Nanobody design against a bacterial Ig-like domain-containing protein

The site on this bacterial Ig-like domain-containing protein posed a mixed chemical problem. Aromatic and aliphatic side chains lay among acidic and basic ones, so a binder had to cover a greasy patch while leaving nearby charges either paired or exposed to water. All structures and binding outcomes here were computed, and none came from an assay.

Target sequence: MEQKRKIYVKVTVEFSPEGKMSPRFITWEDGRRFEIDRIKDCRRAASLKAGGAGIRYTCTICGSDHYLFYEENYKWFVEAKNVN

Starting nanobody: QVQLQESGGGLVQPGGSLRLSCAASGFTSSNDEMSWVRQAPGEGREWVSSIRWGSGKTYYADSVKGRFTIARDNVKNTLYLLMDSLKSDDTAVYYCARTPPDLLGEYVSWGQGTQVTVSS

Computed backbone of the complex, before any changes:
Amino acid sequence: MEQKRKIYVKVTVEFSPEGKMSPRFITWEDGRRFEIDRIKDCRRAASLKAGGAGIRYTCTICGSDHYLFYEENYKWFVEAKNVN
Amino acid sequence: QVQLQESGGGLVQPGGSLRLSCAASGFTSSNDEMSWVRQAPGEGREWVSSIRWGSGKTYYADSVKGRFTIARDNVKNTLYLLMDSLKSDDTAVYYCARTPPDLLGEYVSWGQGTQVTVSS
Repeated sequence: MEQKRKIYVKVTVEFSPEGKMSPRFITWEDGRRFEIDRIKDCRRAASLKAGGAGIRYTCTICGSDHYLFYEENYKWFVEAKNVN
Repeated sequence: QVQLQESGGGLVQPGGSLRLSCAASGFTSSNDEMSWVRQAPGEGREWVSSIRWGSGKTYYADSVKGRFTIARDNVKNTLYLLMDSLKSDDTAVYYCARTPPDLLGEYVSWGQGTQVTVSS
């Protein structure tokens, strides 16, 4: 059974001189920092697993790809994967 | 099955140093993230430091930056925490924990813990 949830996180973003927003770090509730090694995709999308819509970033973090969402309410969340 | 076992805890005076070890069984470690997490009596768990096993990149909580050093020996499959300039606030049970790369932010394996006590 897949569990689907939003995990709200602090996100550090960088803006280019052209105004492009690029997330760089995720800070977990417990203070852990996760660098975003690569942004592979950026599009408007809905999270079918967690619900909600916004800008979805496909981010490489710790050697795996994760969906990071920026919601229209200006909050950021990571779409949860199954917990083993 | 990954099993984790901490050692190296003890009683030290403020300003002292300790080195903690965490032996991981199953010498087939992947690009996991390994962490030290501590719990003082009556408190919740507090993240201390992490290392990405594959790259060796390290991360520290603000409360320990400049005082603690996380390291690994990938030949021995062992995680270390070098603790310098210890304070009474560092008194806690210290756990090592594993986060696989596909479960961002989740701890899936825990050691039994080792007690560190800093008192004058």

In the starting model, Leu104 in the binder's CDR3 loop lay against target Trp28, Phe34, Ile61, His66 and Val78. Binder Tyr107 hydrogen-bonded to target Asp30 and Arg32, and the binder's framework Trp47 rested on the same stretch. Each trial mutated the best design so far, called the baseline. Numbering is sequential along each chain rather than by an antibody scheme.

Trial 1. With Arg52Asn + Lys57Asn + Tyr107His, the binder was predicted to grip the target about as well as before. In CDR2, Arg52 and Lys57 gave up salt bridges to target Asp37 and Glu35, while His107 kept none of the tyrosine's contacts. The pose shifted, bringing binder Glu33 against target Phe34 and Cys62, which may have offset the losses. The baseline stayed.

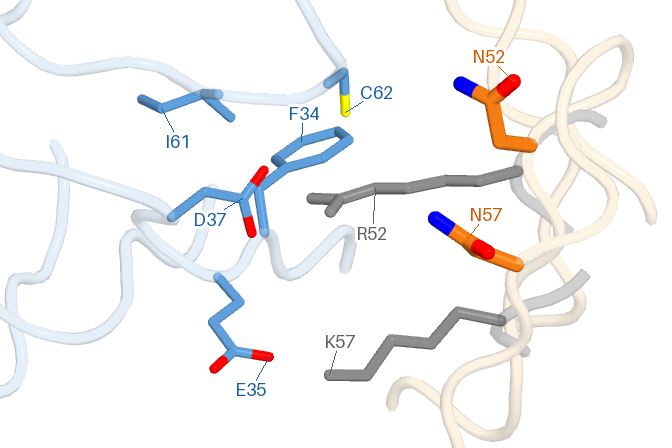
Arg52Asn + Lys57Asn near target Glu35, Asp37 and Cys62, with old side chains gray, new ones orange and target residues blue. The close-ups each come from a single predicted structure, whose polar contacts are dashed; the text follows the consensus of the predictions, so the two can differ.

Trial 2. For Asn31Tyr + Leu104Thr + Gly105Gln, predicted binding moved downward, and the set was dropped. No reliable pose emerged. In the baseline, Asn31 in CDR1 had only grazed target Cys62, whereas Leu104 covered the hydrophobic patch and Gly105 made a backbone hydrogen bond to target Arg32. A small, polar threonine would plausibly cover that patch less well, and glutamine might crowd the loop.

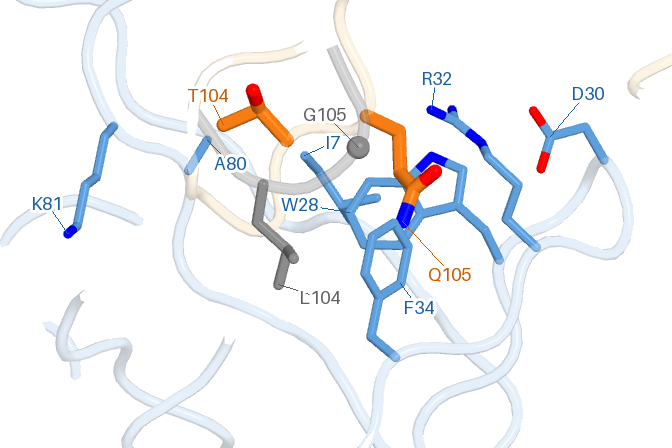
Leu104Thr + Gly105Gln laid onto the baseline pose, near target Trp28, Arg32 and Phe34.

Trial 3. The computed binding change for Tyr59Glu + Asp102Glu + Val108Lys was an increase, and this became the baseline. Position 59 in CDR2 mostly withdrew from target Arg33, Glu102 gained a backbone hydrogen bond with target Lys81, and Lys108 brushed target Asn82 and Asn84. The unchanged binder Glu106 now met target Ala80 and hydrogen-bonded to the backbone of Lys81 and Asn82. Closer engagement of this target loop probably outweighed the losses, which included binder Lys57's salt bridge.

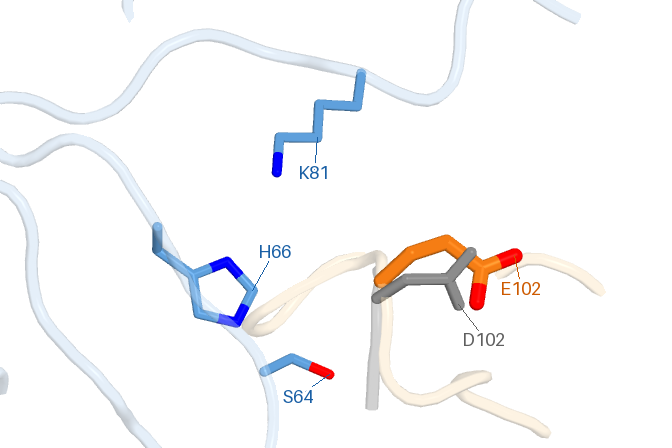
Asp102Glu beside target Ser64, His66 and Lys81.

Trial 4. Tyr107Phe + Lys108Val seemed to hurt modelled binding and was not kept. Lacking the hydroxyl, Phe107 still lay against target Arg32 but no longer hydrogen-bonded to it or to Asp30. Val108 found target Val83, while binder Glu106 lost its hold on target Asn82. The added nonpolar contact apparently did not repay the lost polar bonds.

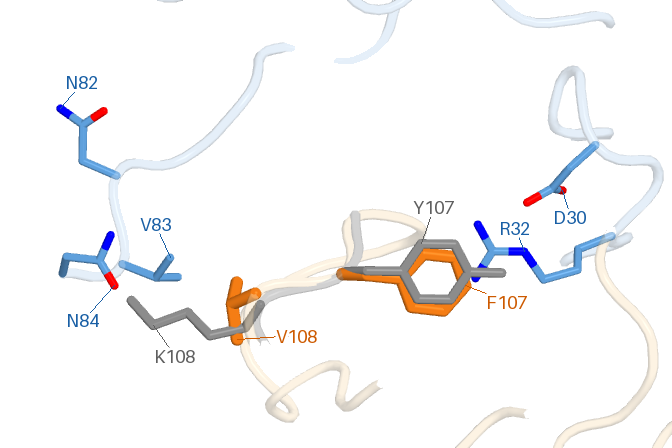
Tyr107Phe + Lys108Val with target Asp30, Arg32, Asn82 and Val83.

Trial 5. Variant Arg52Ser + Thr99Asp + Lys108Val gave a predicted affinity loss and was discarded. Asp99 in CDR3 formed a salt bridge with target Arg32, and binder Ser35 also bonded to that arginine. However, Arg32 lost its bond to the binder's Gly105 backbone and its packing with Tyr107, and Ser52 did not reach target Cys62. The new charge pair may have displaced more useful contacts.

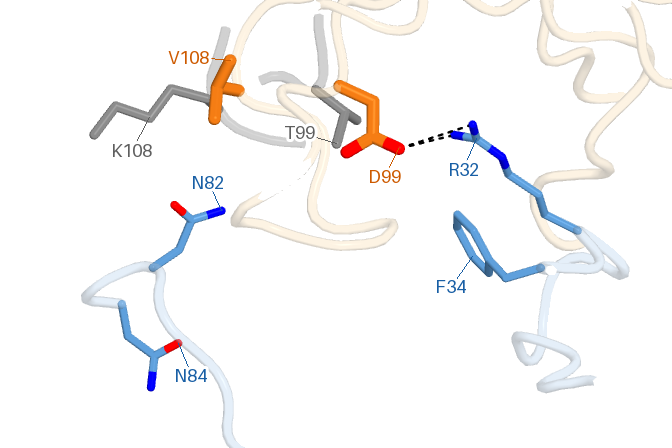
Thr99Asp + Lys108Val with target Arg32, Phe34 and Asn82.

Trial 6. With Ser50Gln + Gly105Met, the binder was predicted to grip far worse, so the baseline stood. The variant could not be placed with confidence. Ser50 in CDR2 and Gly105 had both sat by target Arg32, the glycine bonding through its backbone. Longer side chains at either position could have obstructed that close approach.

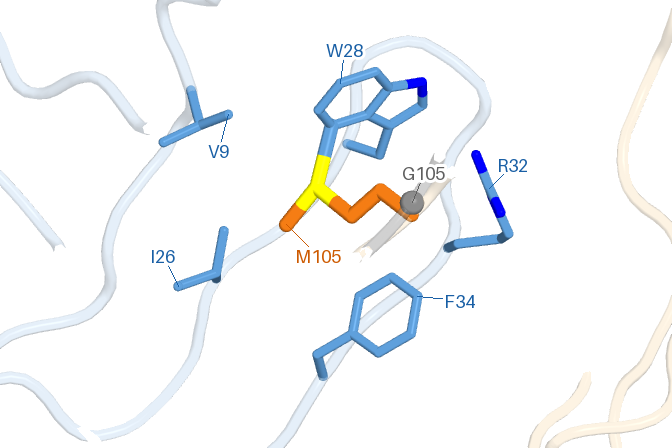
Gly105Met among target Ile26, Trp28, Arg32 and Phe34.

Trial 7. Pro100Ala + Tyr107Trp sent predicted binding upward, and both mutations were carried forward. Trp107 retained packing against target Arg32 and a backbone hydrogen bond with Asn82, though the tyrosine's bonds to target Asp30 and Arg32 disappeared. Binder Trp47 gained a backbone-to-backbone bond with target Asp30, while binder Leu103 left target Lys81 and Asn82. Position 100 had no stable contact before or after. A broader ring or a less constrained loop might explain the gain.

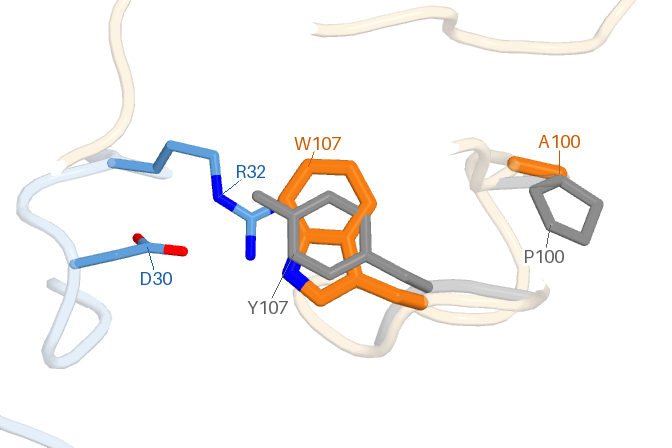
Pro100Ala + Tyr107Trp with target Asp30 and Arg32.

Trial 8. For Glu102Asp + Gly105Pro + Trp107Tyr, the computed change was a large decrease in binding, and the set was rejected. There was no dependable pose to inspect. Gly105 had made backbone hydrogen bonds with target Trp28 and Arg32, and proline, which lacks an amide hydrogen and restricts the backbone, was a likely disruptor. Shortening Glu102 may also have disturbed its bond with target Lys81.

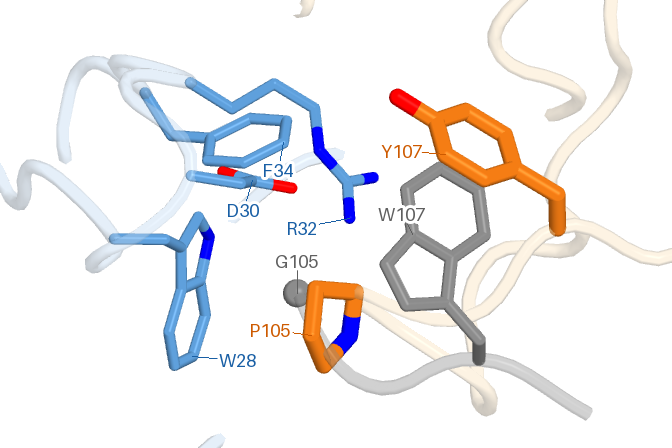
Gly105Pro + Trp107Tyr near target Trp28, Asp30 and Arg32.

Trial 9. Gly105His + Trp107Gln + Lys108Ser appeared to hurt predicted binding severely and was set aside. The model settled on no clear arrangement. Histidine added bulk where the binder backbone had met target Trp28 and Arg32, and glutamine removed the ring that had lain against Arg32. Either seemed a likelier cause than losing Lys108's faint contact with target Asn82.

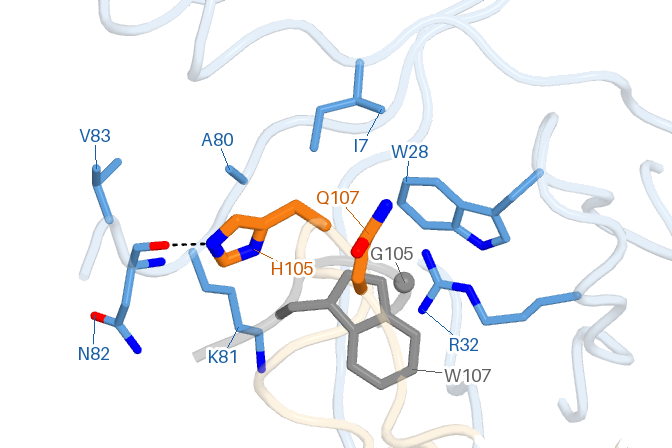
Gly105His + Trp107Gln near target Trp28, Arg32 and Asn82.

Trial 10. Variant Glu106Tyr + Lys108Glu showed a large loss of predicted affinity and was not retained. Its placement was uncertain. Glu106 had fitted against target Ile7, Ala80, Lys81 and Asn82, hydrogen-bonding to the backbone of Lys81 and Asn82. A carboxylate suits backbone amides, and tyrosine probably could not reproduce that fit. The charge reversal at binder position 108 may have contributed.

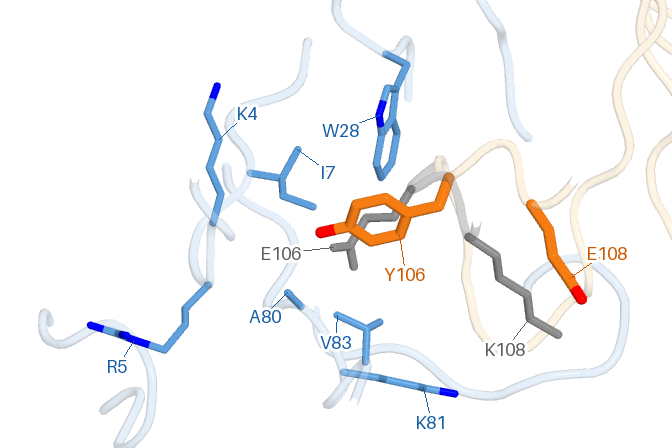
Glu106Tyr + Lys108Glu with target Arg5, Ile7, Ala80 and Lys81.

Trial 11. With Leu104Ile + Glu106Leu + Trp107Phe, the modelled grip was far weaker, leaving the baseline unchanged. No trustworthy pose was found. Leucine's side chain could not replace Glu106's hydrogen bonds to the target backbone. Isoleucine, branched closer to the main chain, might also fit target Trp28 and Phe34 less well, and phenylalanine offered target Arg32 a smaller ring.

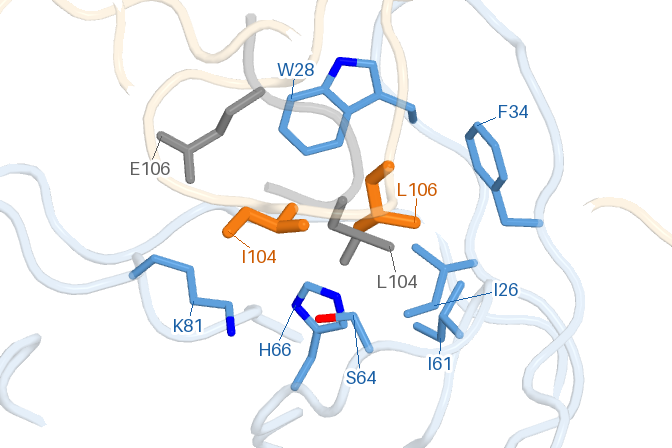
Leu104Ile + Glu106Leu with target Trp28, Phe34, Ile61 and Lys81.

Trial 12. For Thr99Ser + Pro101Ile + Trp107Tyr, the direction of predicted binding was upward, making this the baseline. The mutated residues touched little: Ser99 had no lasting contact, Ile101 grazed target Cys62, and Tyr107 kept only the backbone bond with target Asn82. Elsewhere, target Arg32 traded its contacts with binder positions 105 and 107 for salt bridges with binder Glu33 and Glu59 and a hydrogen bond with Ser50. The benefit was probably indirect, with this acidic setting for the arginine outweighing binder Glu102's lost bond to target Lys81.

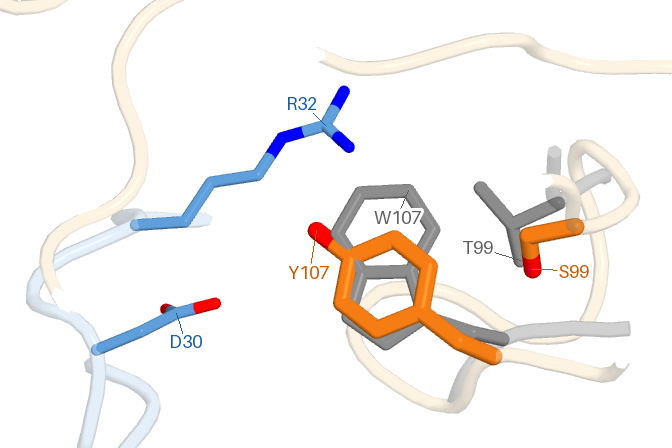
Thr99Ser + Trp107Tyr with target Asp30 and Arg32.

Trial 13. Ser35Gln + Leu103Thr + Glu106Leu produced a steep decrease in computed binding and was dropped. With no convincing pose, only the baseline offered clues. The mutations again removed Glu106's carboxylate, and they shortened Leu103, which had rested on target Lys81 and Asn82. Both could have loosened the hold on that loop, while Gln35 in CDR1 might have crowded target Arg32.

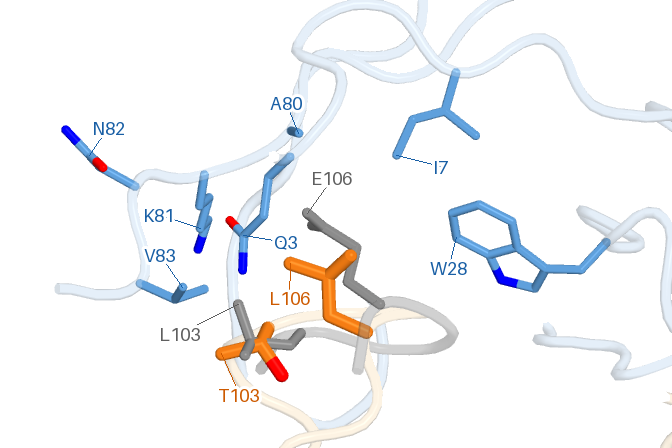
Leu103Thr + Glu106Leu near target Ile7, Ala80, Lys81 and Asn82.

Trial 14. Glu102Asp + Leu103Ser seemed to weaken predicted binding and was not adopted. Asp102 skimmed target Ser64, His66 and Lys81 much as glutamate had. Ser103 lost the leucine's packing against target Lys81 and Asn82 and only brushed Trp28. That loss was the likelier cause, even though binder Lys108 now leaned on target Asn82.

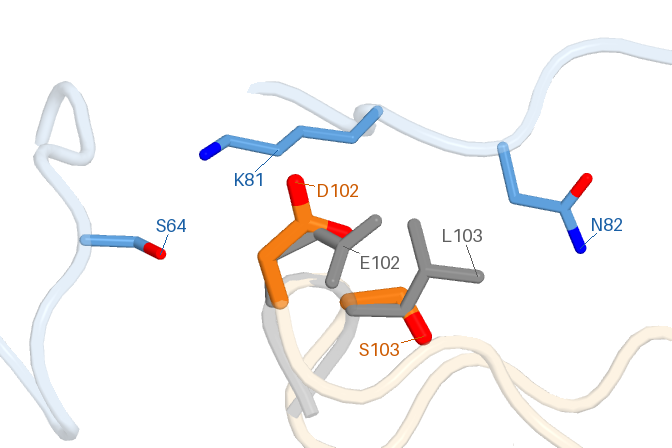
Glu102Asp + Leu103Ser beside target Ser64, Lys81 and Asn82.

Trial 15. Variant Glu59Gly + Gly105Met brought a large predicted affinity loss and was discarded. The complex could not be modelled reliably. Glycine at 59 removed a salt-bridge partner of target Arg32, and methionine added a side chain where the Gly105 backbone had bonded to target Trp28. Either could have been responsible.

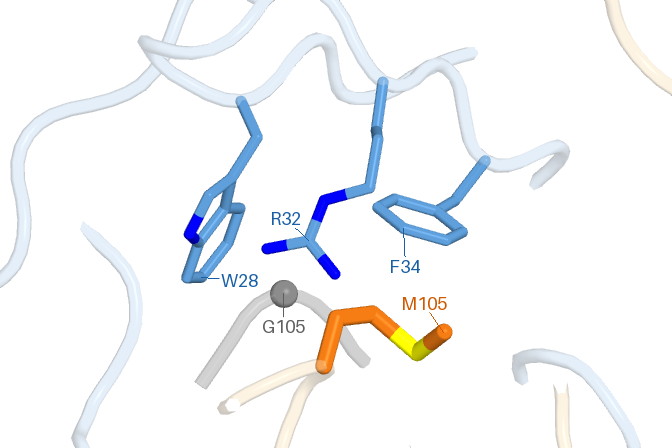
Gly105Met near target Trp28, Arg32 and Phe34.

Trial 16. With Ser50Met + Arg52Met + Glu106Leu, the binder was expected to hold the target far less well, and the baseline remained. No well-defined pose resulted. Nonpolar side chains replaced the hydroxyl that had bonded to target Arg32 and the carboxylate that had bonded to target Lys81 and Asn82, plausibly leaving those groups unpaired. Binder Arg52 had been making only marginal contact with target Cys62.

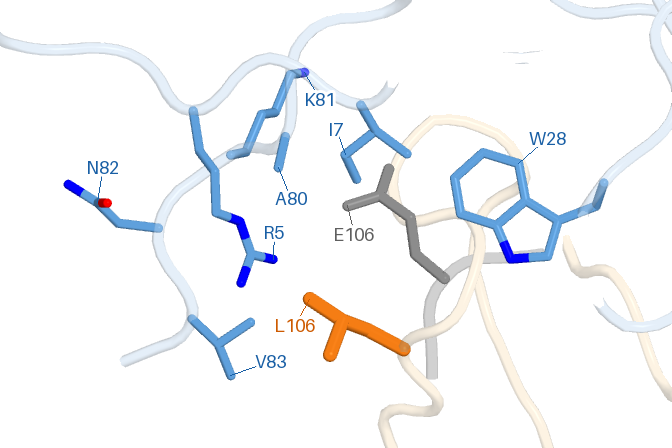
Glu106Leu among target Ile7, Ala80, Lys81 and Asn82.

Trial 17. Glu59Asp + Gly105Arg moved predicted binding sharply downward and was rejected. The pose was again unresolved. Aspartate kept the negative charge but may have been too short to reach target Arg32. Arginine at 105 would have brought bulk and positive charge close to target Trp28 and Arg32.

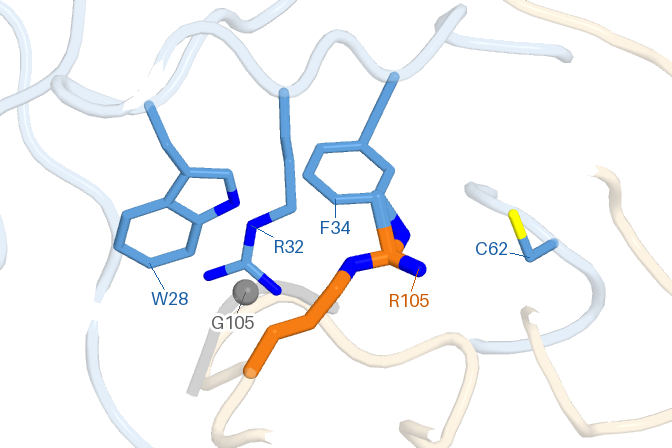
Gly105Arg with target Trp28, Arg32, Phe34 and Cys62.

The best design was the one from trial 12, which differed from the start by Tyr59Glu + Thr99Ser + Pro100Ala + Pro101Ile + Asp102Glu + Val108Lys, position 107 having returned to tyrosine. It was predicted to bind far better than the starting nanobody, with moderate confidence in the modelled interface.

Final sequence: QVQLQESGGGLVQPGGSLRLSCAASGFTSSNDEMSWVRQAPGEGREWVSSIRWGSGKTEYADSVKGRFTIARDNVKNTLYLLMDSLKSDDTAVYYCARSAIELLGEYKSWGQGTQVTVSS

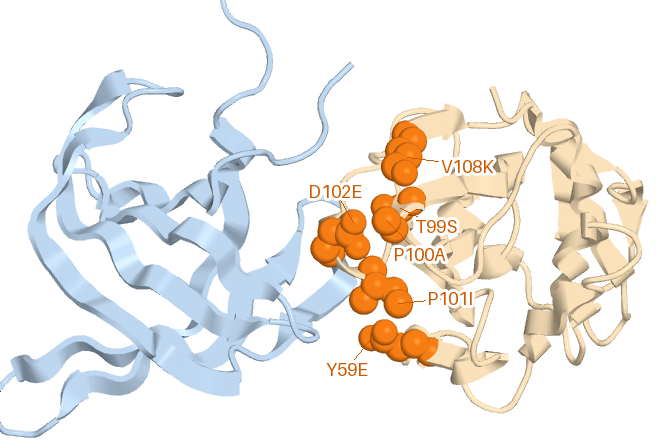
The whole final complex, with the target pale blue, the binder pale orange and side chains that differ from the start as orange spheres.

For this target, the predictions favored an interface carried by binder positions 103 to 106. Leu103 supplied aliphatic bulk against target Lys81 and Asn82, and Leu104 covered target Trp28, Phe34, Ile61 and His66. Gly105, having no side chain, apparently let the backbone reach target Trp28, while Glu106 offered a carboxylate to the backbone of target Lys81 and Asn82. Every variant that altered this stretch fared worse, although each carried several mutations, so no single effect was isolated.

Around target Arg32, the predictions favored acidic and small polar partners, namely binder Glu33, Glu59 and Ser50, with Trp47 packed alongside. Tyrosine or tryptophan at binder position 107, Glu102 and Lys108 featured in every improved design, and changes at 99 to 101 accompanied gains despite little direct contact. The models argued against any side chain at 105, a hydrophobic or aromatic residue at 106, small polar replacements for the leucines, and added bulk at 35 or 50.